# Shaping a nanobody against ribosomal protein L7AE

The surface this nanobody covers on L7AE, a large-subunit ribosomal protein from Eubacteriales, is made of helices flanking the edge of a β-sheet. It mixes hydrophobic side chains with polar and charged ones.

Target: MSENRIYSFIGLARKAGKVAAGDCAVESAIKRGKAACVILSEDASPNTEKKYLGICGAKGIPIIRFGARQRLGEILGKEMYSVIAVTDMGFASRIEEMIQDESNHDKLR

Starting nanobody: QVQLVESGGGLVQVGGSLRLSCVVSGSFFIPPTMGWYRQAPGKRREMVADITIGGNTEYAGSVKGRFTISRDNAKKTSYLQMNNVKPEDTGVYYCRLTSLLSYWGQGTQVTVSS

Computed backbone of the complex, before any changes:
Amino acid sequence: MSENRIYSFIGLARKAGKVAAGDCAVESAIKRGKAACVILSEDASPNTEKKYLGICGAKGIPIIRFGARQRLGEILGKEMYSVIAVTDMGFASRIEEMIQDESNHDKLR
Amino acid sequence: QVQLVESGGGLVQVGGSLRLSCVVSGSFFIPPTMGWYRQAPGKRREMVADITIGGNTEYAGSVKGRFTISRDNAKKTSYLQMNNVKPEDTGVYYCRLTSLLSYWGQGTQVTVSS
């Protein structure tokens, strides 16, 4: 249930033009200095994971584990997305907050 | 949720050494900037050391040359090696993670005795 709110908010960020989705778009956003954070799906392939850990580590870009490829694809208009970039600091900060609250939700209540 | 757990605090004699560790858990693949802060009784919390993902370090002037920060990205851990400790190093040491938000540990007590 709370994951659905995170997916919906990512969808809102996309509608606002603040999401780059997929390998090519994310790399471009990183190269142009537009990526505030990168979200990597929990079921991304080991090769995709290794790639973005390297790129984001070198650039100092936060990389956050969240979601399933299929669900990210559904909200962003394709079958699957393993990686997205959030290109606005306000949206990125809020998404980080929501994800971190979700993973510790039971402890705080 | 991001959790930061400090360990390694305790009692140490003047001139001695102590190593603090901070393990990060949560949804980060690699913690961004990690750091150590300290707070002595009646004083403000102050920066001690920072280390970026790339390994660039910064130190407070009062600890430069005596303390070394390092990190192990695979273990999501930062370390503070405290050498040649002084009475003014006494305080609660807090691990900090700086991403788009800041995250803090609960702190570990370091007490330097004569």
């Amino acid at each position: 249930m709370s994951e659905n709110r995170i997916y919906s908010f990512i969808g809102l960020a996309r509608k606002a033009g603040k999401v780059a989705a997929g390998d090519c778009a994310v790399e471009s956003a990183i190269k142009r200095g537009k990526a505030a954070c990168v979200i990597l799906s929990e079921d991304a392939s080991p090769n995709t994971e290794k790639k973005y850990l390297g790129i984001c580590g070198a650039k100092g870009i936060p990389i956050i584990r969240f979601g399933a490829r299929q669900r990210l694809g559904e909200i962003l208009g394709k079958e699957m997305y393993s990686v997205i970039a959030v290109t606005d600091m306000g949206f990125a900060s809020r998404i980080e907050e929501m994800i971190q609250d979700e993973s510790n939700h039971d402890k705080l209540r | 949720q991001v959790q930061l757990v400090e360990s390694g605090g305790g009692l140490v004699q003047v001139g001695g050494s102590l190593r603090l560790s901070c393990v990060v858990s949560g949804s980060f693949f690699i913690p961004p900037t990690m750091g150590w802060y300290r707070q002595a009784p009646g004083k403000r919390r102050e920066m001690v050391a920072d280390i970026t993902i790339g390994g660039n370090t910064e130190y407070a002037g009062s600890v430069k040359g005596r303390f070394t920060i390092s990190r192990d990205n695979a273990k999501k851990t930062s370390y503070l090696q405290m050498n040649n400790v002084k009475p003014e190093d006494t305080g609660v040491y807090y691990c900090r993670l700086t991403s788009l938000l800041s995250y803090w540990g609960q702190g570990t007590q370091v007490t330097v005795s004569s």

Numbering runs sequentially along each chain, without an antibody scheme. At the start, the nanobody's CDR1 loop lies along the target strand I63–R65, CDR2 touches target G57 and G60, and CDR3 meets the helix carrying E96. Every mutation is in the nanobody, and each mutant is compared with the working design, the best so far. All structures and outcomes here come from computation, with nothing measured in the lab.

## S27D and Y103W

What do an acid in CDR1 and a larger ring in CDR3 do?

Prediction: The mutant is far less likely to bind, by the model. S27 normally pairs its backbone with target R65, while Y103 hydrogen-bonds to target E96 and rests on Q100. No reliable complex emerges, so neither mutation can be singled out.

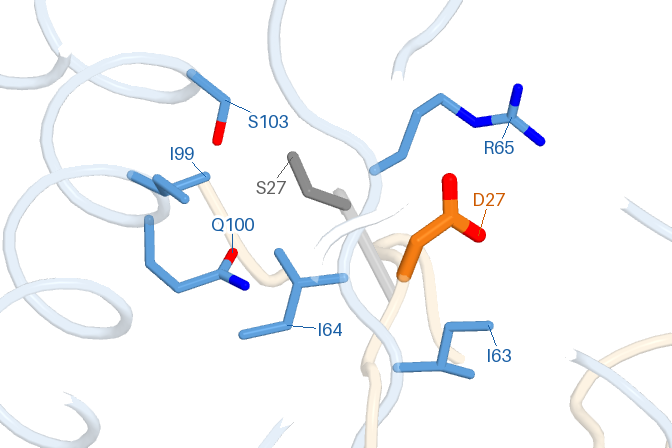
S27D overlaid on the earlier pose near target R65 and Q100, with the old side chain gray, the new one orange and target residues blue. The close-ups each come from a single predicted structure, whose polar contacts are dashed; the discussion ignores those that don't recur across predictions.

## F28L

Can leucine stand in for this CDR1 phenylalanine?

Prediction: It scores below the working design. F28 lies against target I64 and E96, whereas leucine only grazes I63 and I64. The broad ring probably fills the space between strand and helix better, and a new contact from Q1 to target S103 does not compensate.

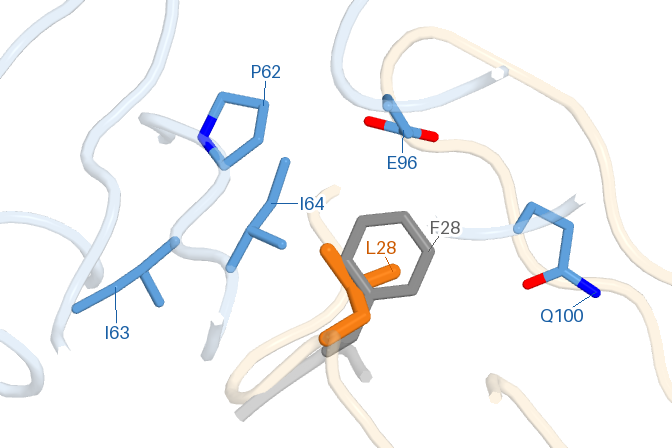
F28L beside target I63, I64 and E96.

## S27D, F29S and L101I

What follows from two polar substitutions in CDR1 and a leucine isomer in CDR3?

Prediction: Binding is predicted to be much weaker, with no dependable pose. F29 covers a largely hydrophobic target patch including L40, L53, I63 and I64, which serine is too small to span. S27D, or altering L101 against target E96 and E97, could also contribute.

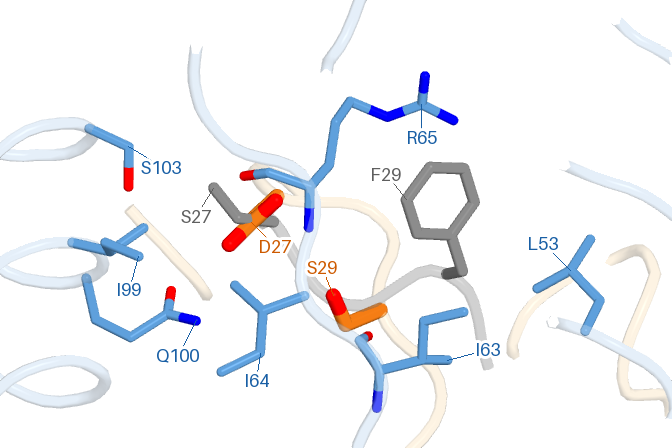
F29S and S27D overlaid on the earlier pose near target L53, I63 and R65.

## I53L and L100V

How do small aliphatic changes in CDR2 and CDR3 fare?

Prediction: This pair scores above the starting sequence and becomes the working design. V100 gives up leucine's contact with target M89, keeps A92 and S93, and adds C37, P62 and E96, including a backbone hydrogen bond to E96. The shorter side chain may let the loop sit closer. Nanobody L53 keeps target G57 but loses G60, and the two effects are not separated.

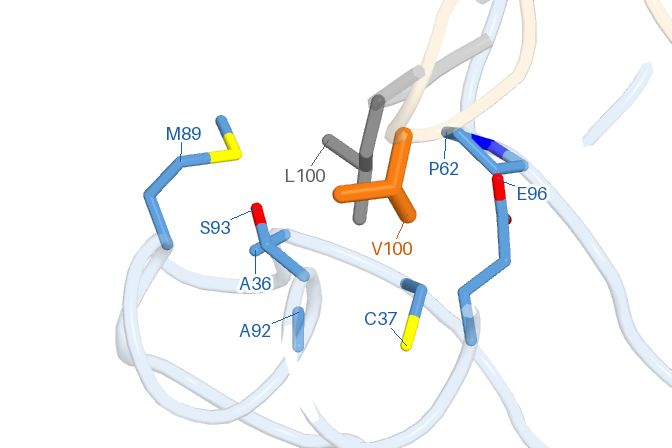
L100V among target C37, P62, A92 and E96.

## G26K, S27P and L101M

What about lysine and proline in CDR1, with methionine in CDR3?

Prediction: The mutant scores level with the working design, which stays. K26 and P27 find no lasting partner, and the hydrogen bond S27 now makes to target Q100 disappears. M101 retains target E96 and E97, while F28 gains a backbone bond to target R65, so gains and losses may cancel.

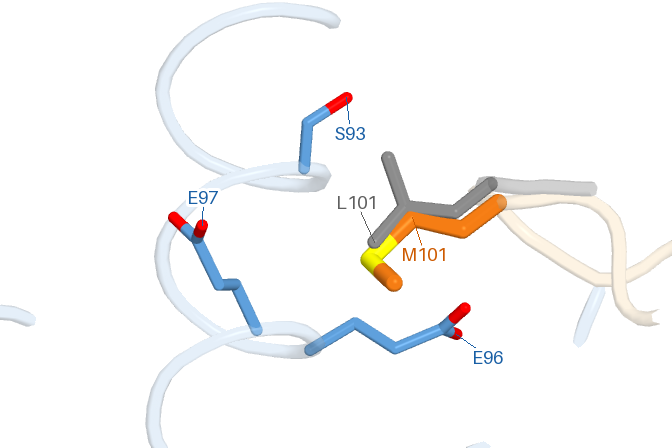
L101M beside target S93, E96 and E97.

## G54K and S99T

Is there room for lysine in CDR2 and an extra methyl in CDR3?

Prediction: The model finds binding far less likely and settles on no clear pose. Nanobody G54 skims target G57, and S99 hydrogen-bonds to target E96. Added bulk at either site might interfere, but the cause is unresolved.

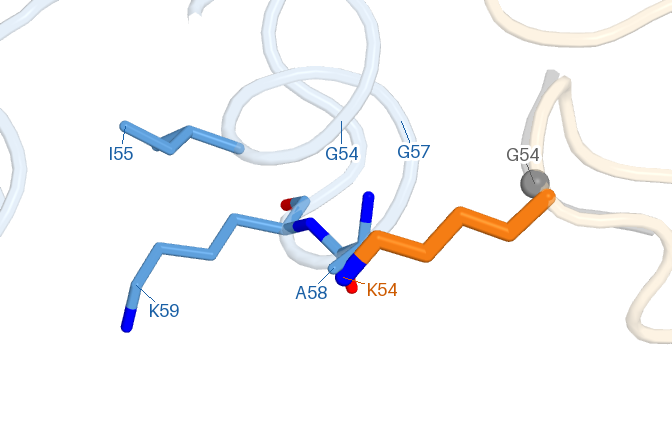
G54K overlaid on the earlier pose near target G57, A58 and K59.

## F29I, L53G and V100L

What happens when two side chains shrink and leucine returns to position 100?

Prediction: The result falls far below the working design. The pose shifts, with I29 reaching target L40 and I63, while nanobody G53 loses target G57. L100 returns to target M89 and abandons C37, P62 and E96, consistent with valine suiting this spot.

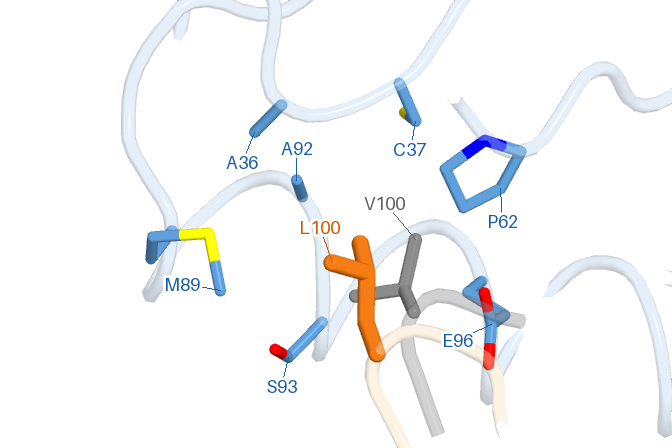
V100L among target C37, P62, M89 and E96.

## F29S and Y103F

How does the interface respond to losing one ring and another's hydroxyl?

Prediction: Weaker binding is expected. S29 keeps target R65 but loses phenylalanine's contacts with E49 and L53. F103 cannot hydrogen-bond to target E96 and only brushes it and Q100. Either loss could matter.

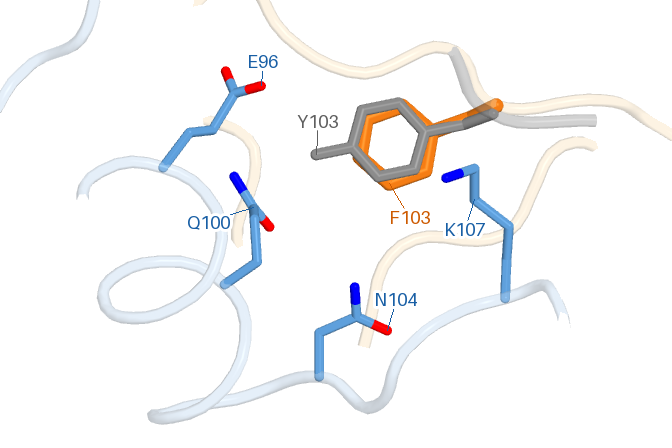
Y103F beside target E96 and Q100.

## S27T and V100I

What does one more carbon at each position do?

Prediction: The mutant is less likely to bind, by the model. T27 loses serine's hydrogen bond to target Q100. I100 keeps all of valine's partners, but neighboring L101 leaves target S93, perhaps nudged by the added bulk.

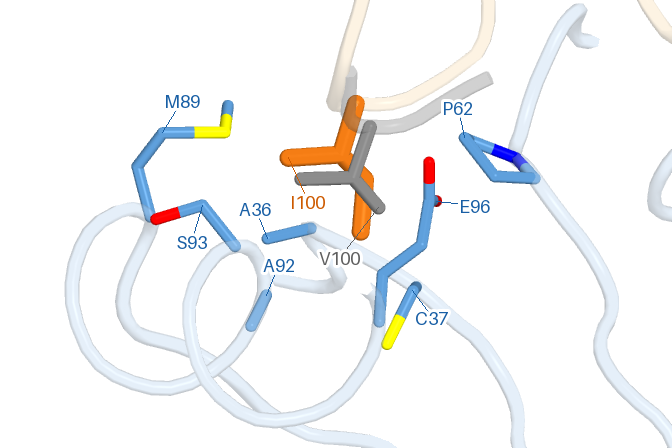
V100I among target C37, P62, S93 and E96.

## S99A and Y103F

Can CDR3 do without these two hydroxyls?

Prediction: It scores far below the working design. Both hydroxyls donate hydrogen bonds to target E96, and both bonds vanish. A99 makes only glancing contact, while F103 still rests on target Q100. A carboxylate covered by the binder but deprived of donors is a plausible cost.

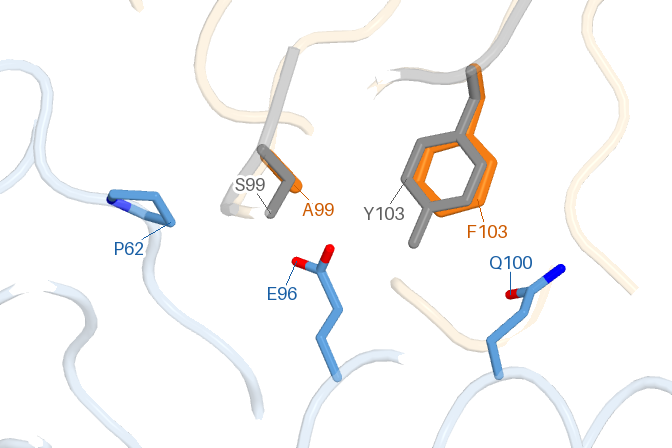
Y103F and S99A near target P62, E96 and Q100.

## F29E, V100K and Y103V

How do two charges and a smaller residue at 103 fare?

Prediction: Much weaker binding is predicted, and no credible pose forms. F29E puts an acid where the ring touches target E49 and L53, V100K charges a mostly nonpolar site, and Y103V removes a donor to target E96. Any could be responsible.

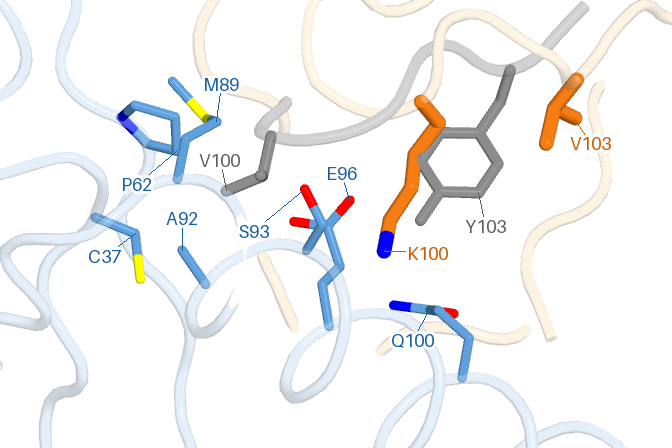
V100K and Y103V overlaid on the earlier pose near target C37, E96 and Q100.

## L101N

Does a polar amide suit this CDR3 position?

Prediction: Modelled binding is essentially unchanged, and the working design keeps leucine. L101 lies against target S93, E96 and E97. Asparagine loses E97 but adds hydrogen bonds to S93 and E96, apparently an even trade for hydrophobic contact.

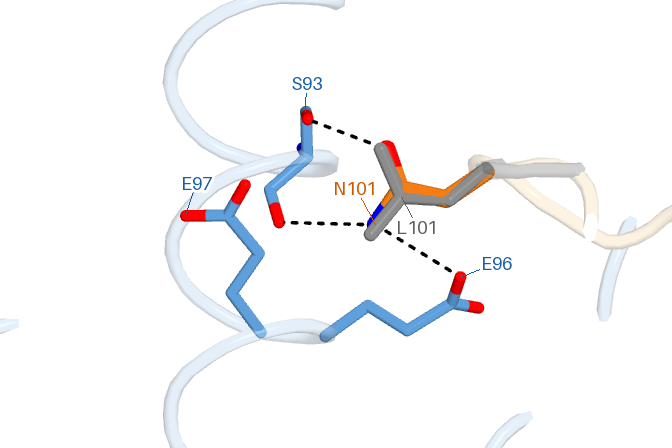
L101N beside target S93, E96 and E97.

## T33S, V100F and L101N

What if that asparagine comes with an aromatic neighbor and a smaller CDR1 residue?

Prediction: This combination is far less likely to bind, by the model. Position 33 stays clear of the target. F100 reaches target A36 and M89 but loses C37 and the backbone bond to E96, and N101 hardly meets the helix. Since L101N alone is neutral, the ring may be prying the loop away.

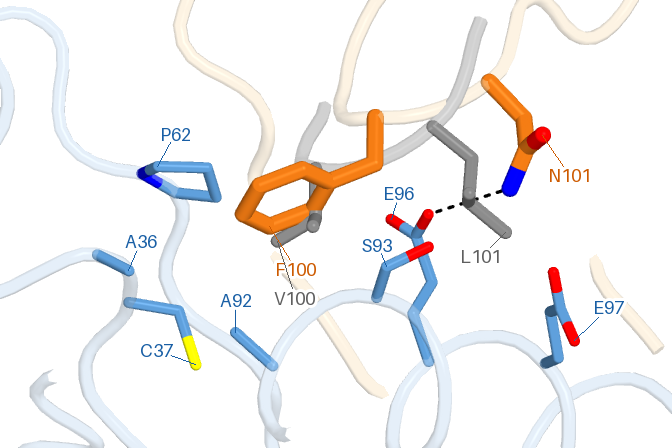
V100F and L101N near target A36, C37, S93 and E96.

## F29L and S99T

How does leucine in CDR1 combine with threonine in CDR3?

Prediction: The pair scores far below the working design. T99 preserves the hydrogen bond to target E96, and L29 picks up target L40 and I63. However, the pose moves and V100 loses target C37, P62 and A92, which the CDR1 gains seem unable to offset.

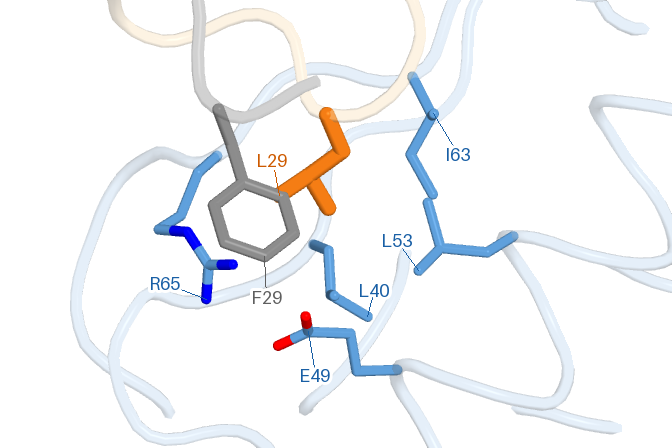
F29L among target L40, L53, I63 and R65.

## F28M, S99G and Y103G

What do a flexible methionine and two glycines do?

Prediction: Binding is expected to weaken greatly, with no trustworthy pose. The ring of F28, here against target Q100, is removed along with both hydroxyls serving target E96. The glycines may also loosen CDR3.

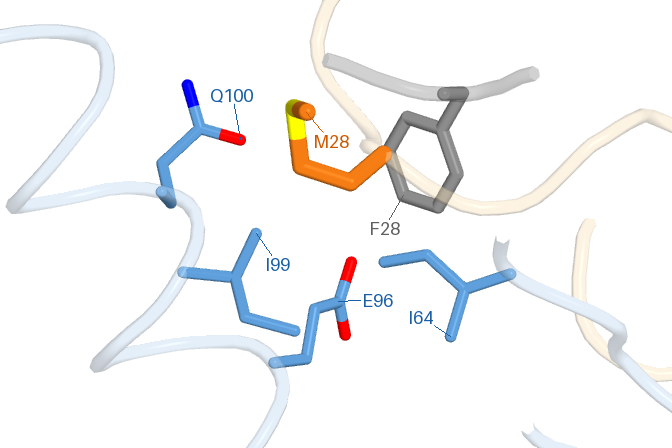
F28M near target I64, E96, I99 and Q100.

## S99T and Y103K

Can threonine and lysine serve as partners for target E96?

Prediction: The mutant ranks far below the working design and yields no convincing complex. Lysine could in principle pair with the carboxylate, but it lacks tyrosine's flat ring against target Q100. S99T may share responsibility.

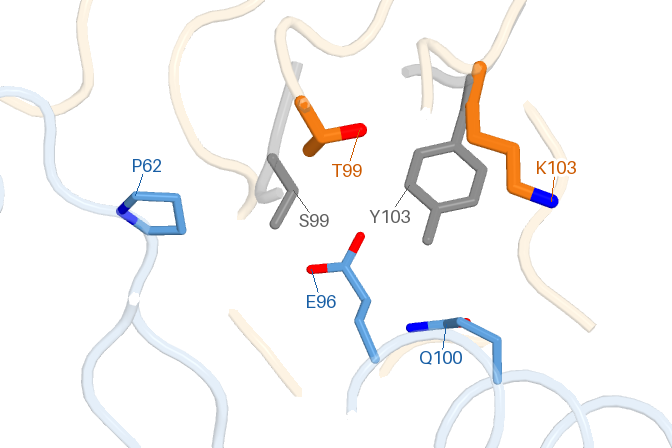
S99T and Y103K overlaid on the earlier pose near target E96 and Q100.

## P32K

What does lysine do in place of this CDR1 proline?

Prediction: The mutant is predicted to bind more tightly and becomes the working design. P32 has no stable target contact, whereas K32 lies on target G60 and P62. F28 also gains target I64, I99 and a backbone bond to R65. No salt bridge appears, so lysine's reach or a freer backbone is the likelier explanation.

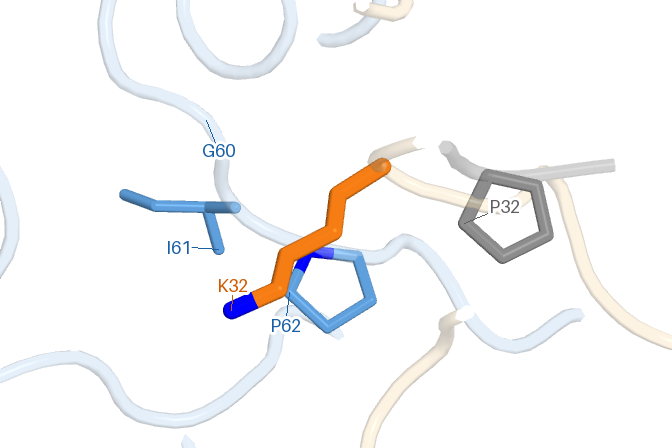
P32K beside target G60, I61 and P62.

## F29L, T33S and L101N

How do these three mutations behave alongside K32?

Prediction: Together they score above the working design and replace it. F29, by now resting on target I64, gives way to a leucine against E96. N101 hydrogen-bonds to target S93 and E96, and S33 stays off the interface. Each has appeared in a poorer mutant, so context seems to matter, and none can take sole credit.

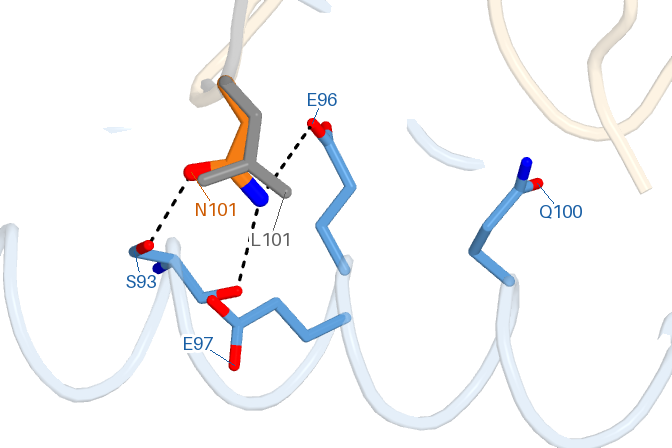
L101N beside target S93, E96 and E97.

## S27D, L29H and Y103P

What follows from aspartate and histidine in CDR1, with proline in CDR3?

Prediction: The model rates binding far less likely and finds no firm pose. S27 only skims target R65, but L29 touches target E96, and proline cannot replace Y103's hydrogen bond to that glutamate. The individual effects remain unknown.

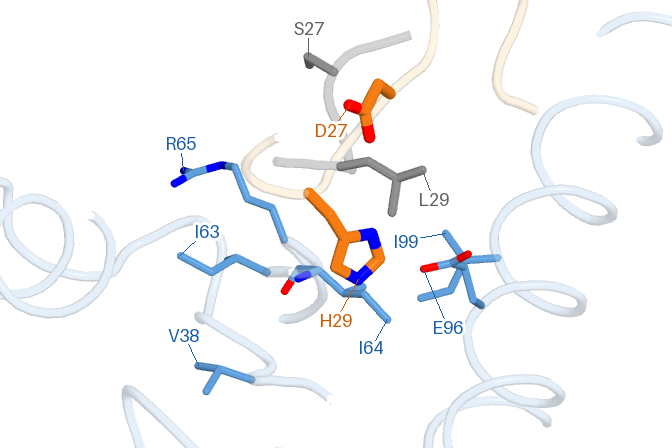
L29H and S27D overlaid on the earlier pose near target I64, R65 and E96.

## What the predictions favor

The best design carries F29L, P32K, T33S, I53L, L100V and L101N. It scores far above the start, with a confidently modelled interface.

Final nanobody: QVQLVESGGGLVQVGGSLRLSCVVSGSFLIPKSMGWYRQAPGKRREMVADITLGGNTEYAGSVKGRFTISRDNAKKTSYLQMNNVKPEDTGVYYCRLTSVNSYWGQGTQVTVSS

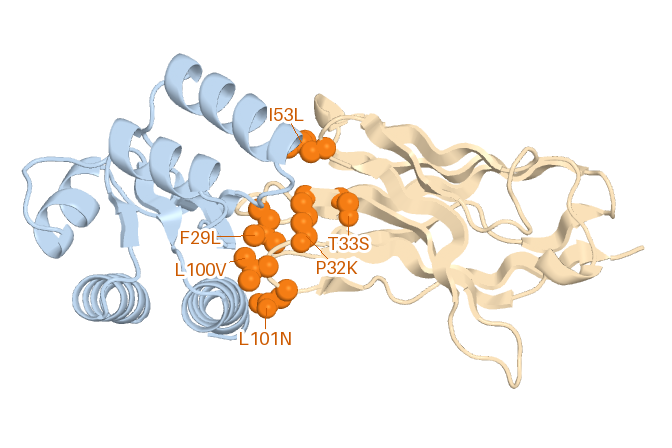
The final complex, with the target pale blue, the nanobody pale orange and changed side chains as orange spheres.

The predictions favor surrounding target E96 with hydrogen-bond donors: nanobody S99, Y103 and the backbone of positions 100 and 101. Every mutant replacing S99 or Y103 scores lower, though always with other mutations present. Position 100 appears to suit a compact valine against target C37 and A92, while 101 accepts leucine or asparagine.

Along the target strand, they favor an aromatic F28 against I64 and I99, backbone pairing with R65 and I63, and hydrophobic I30 against target L53. K32 extends the interface to target G60 and P62, and the nanobody's N-terminus holds target Q100, S103 and N104.

Best avoided are trimming F28 to leucine, stripping donors from target E96 and, on the evidence of combined mutations, bulk or charge at 100, polar residues at 29 and aspartate at 27.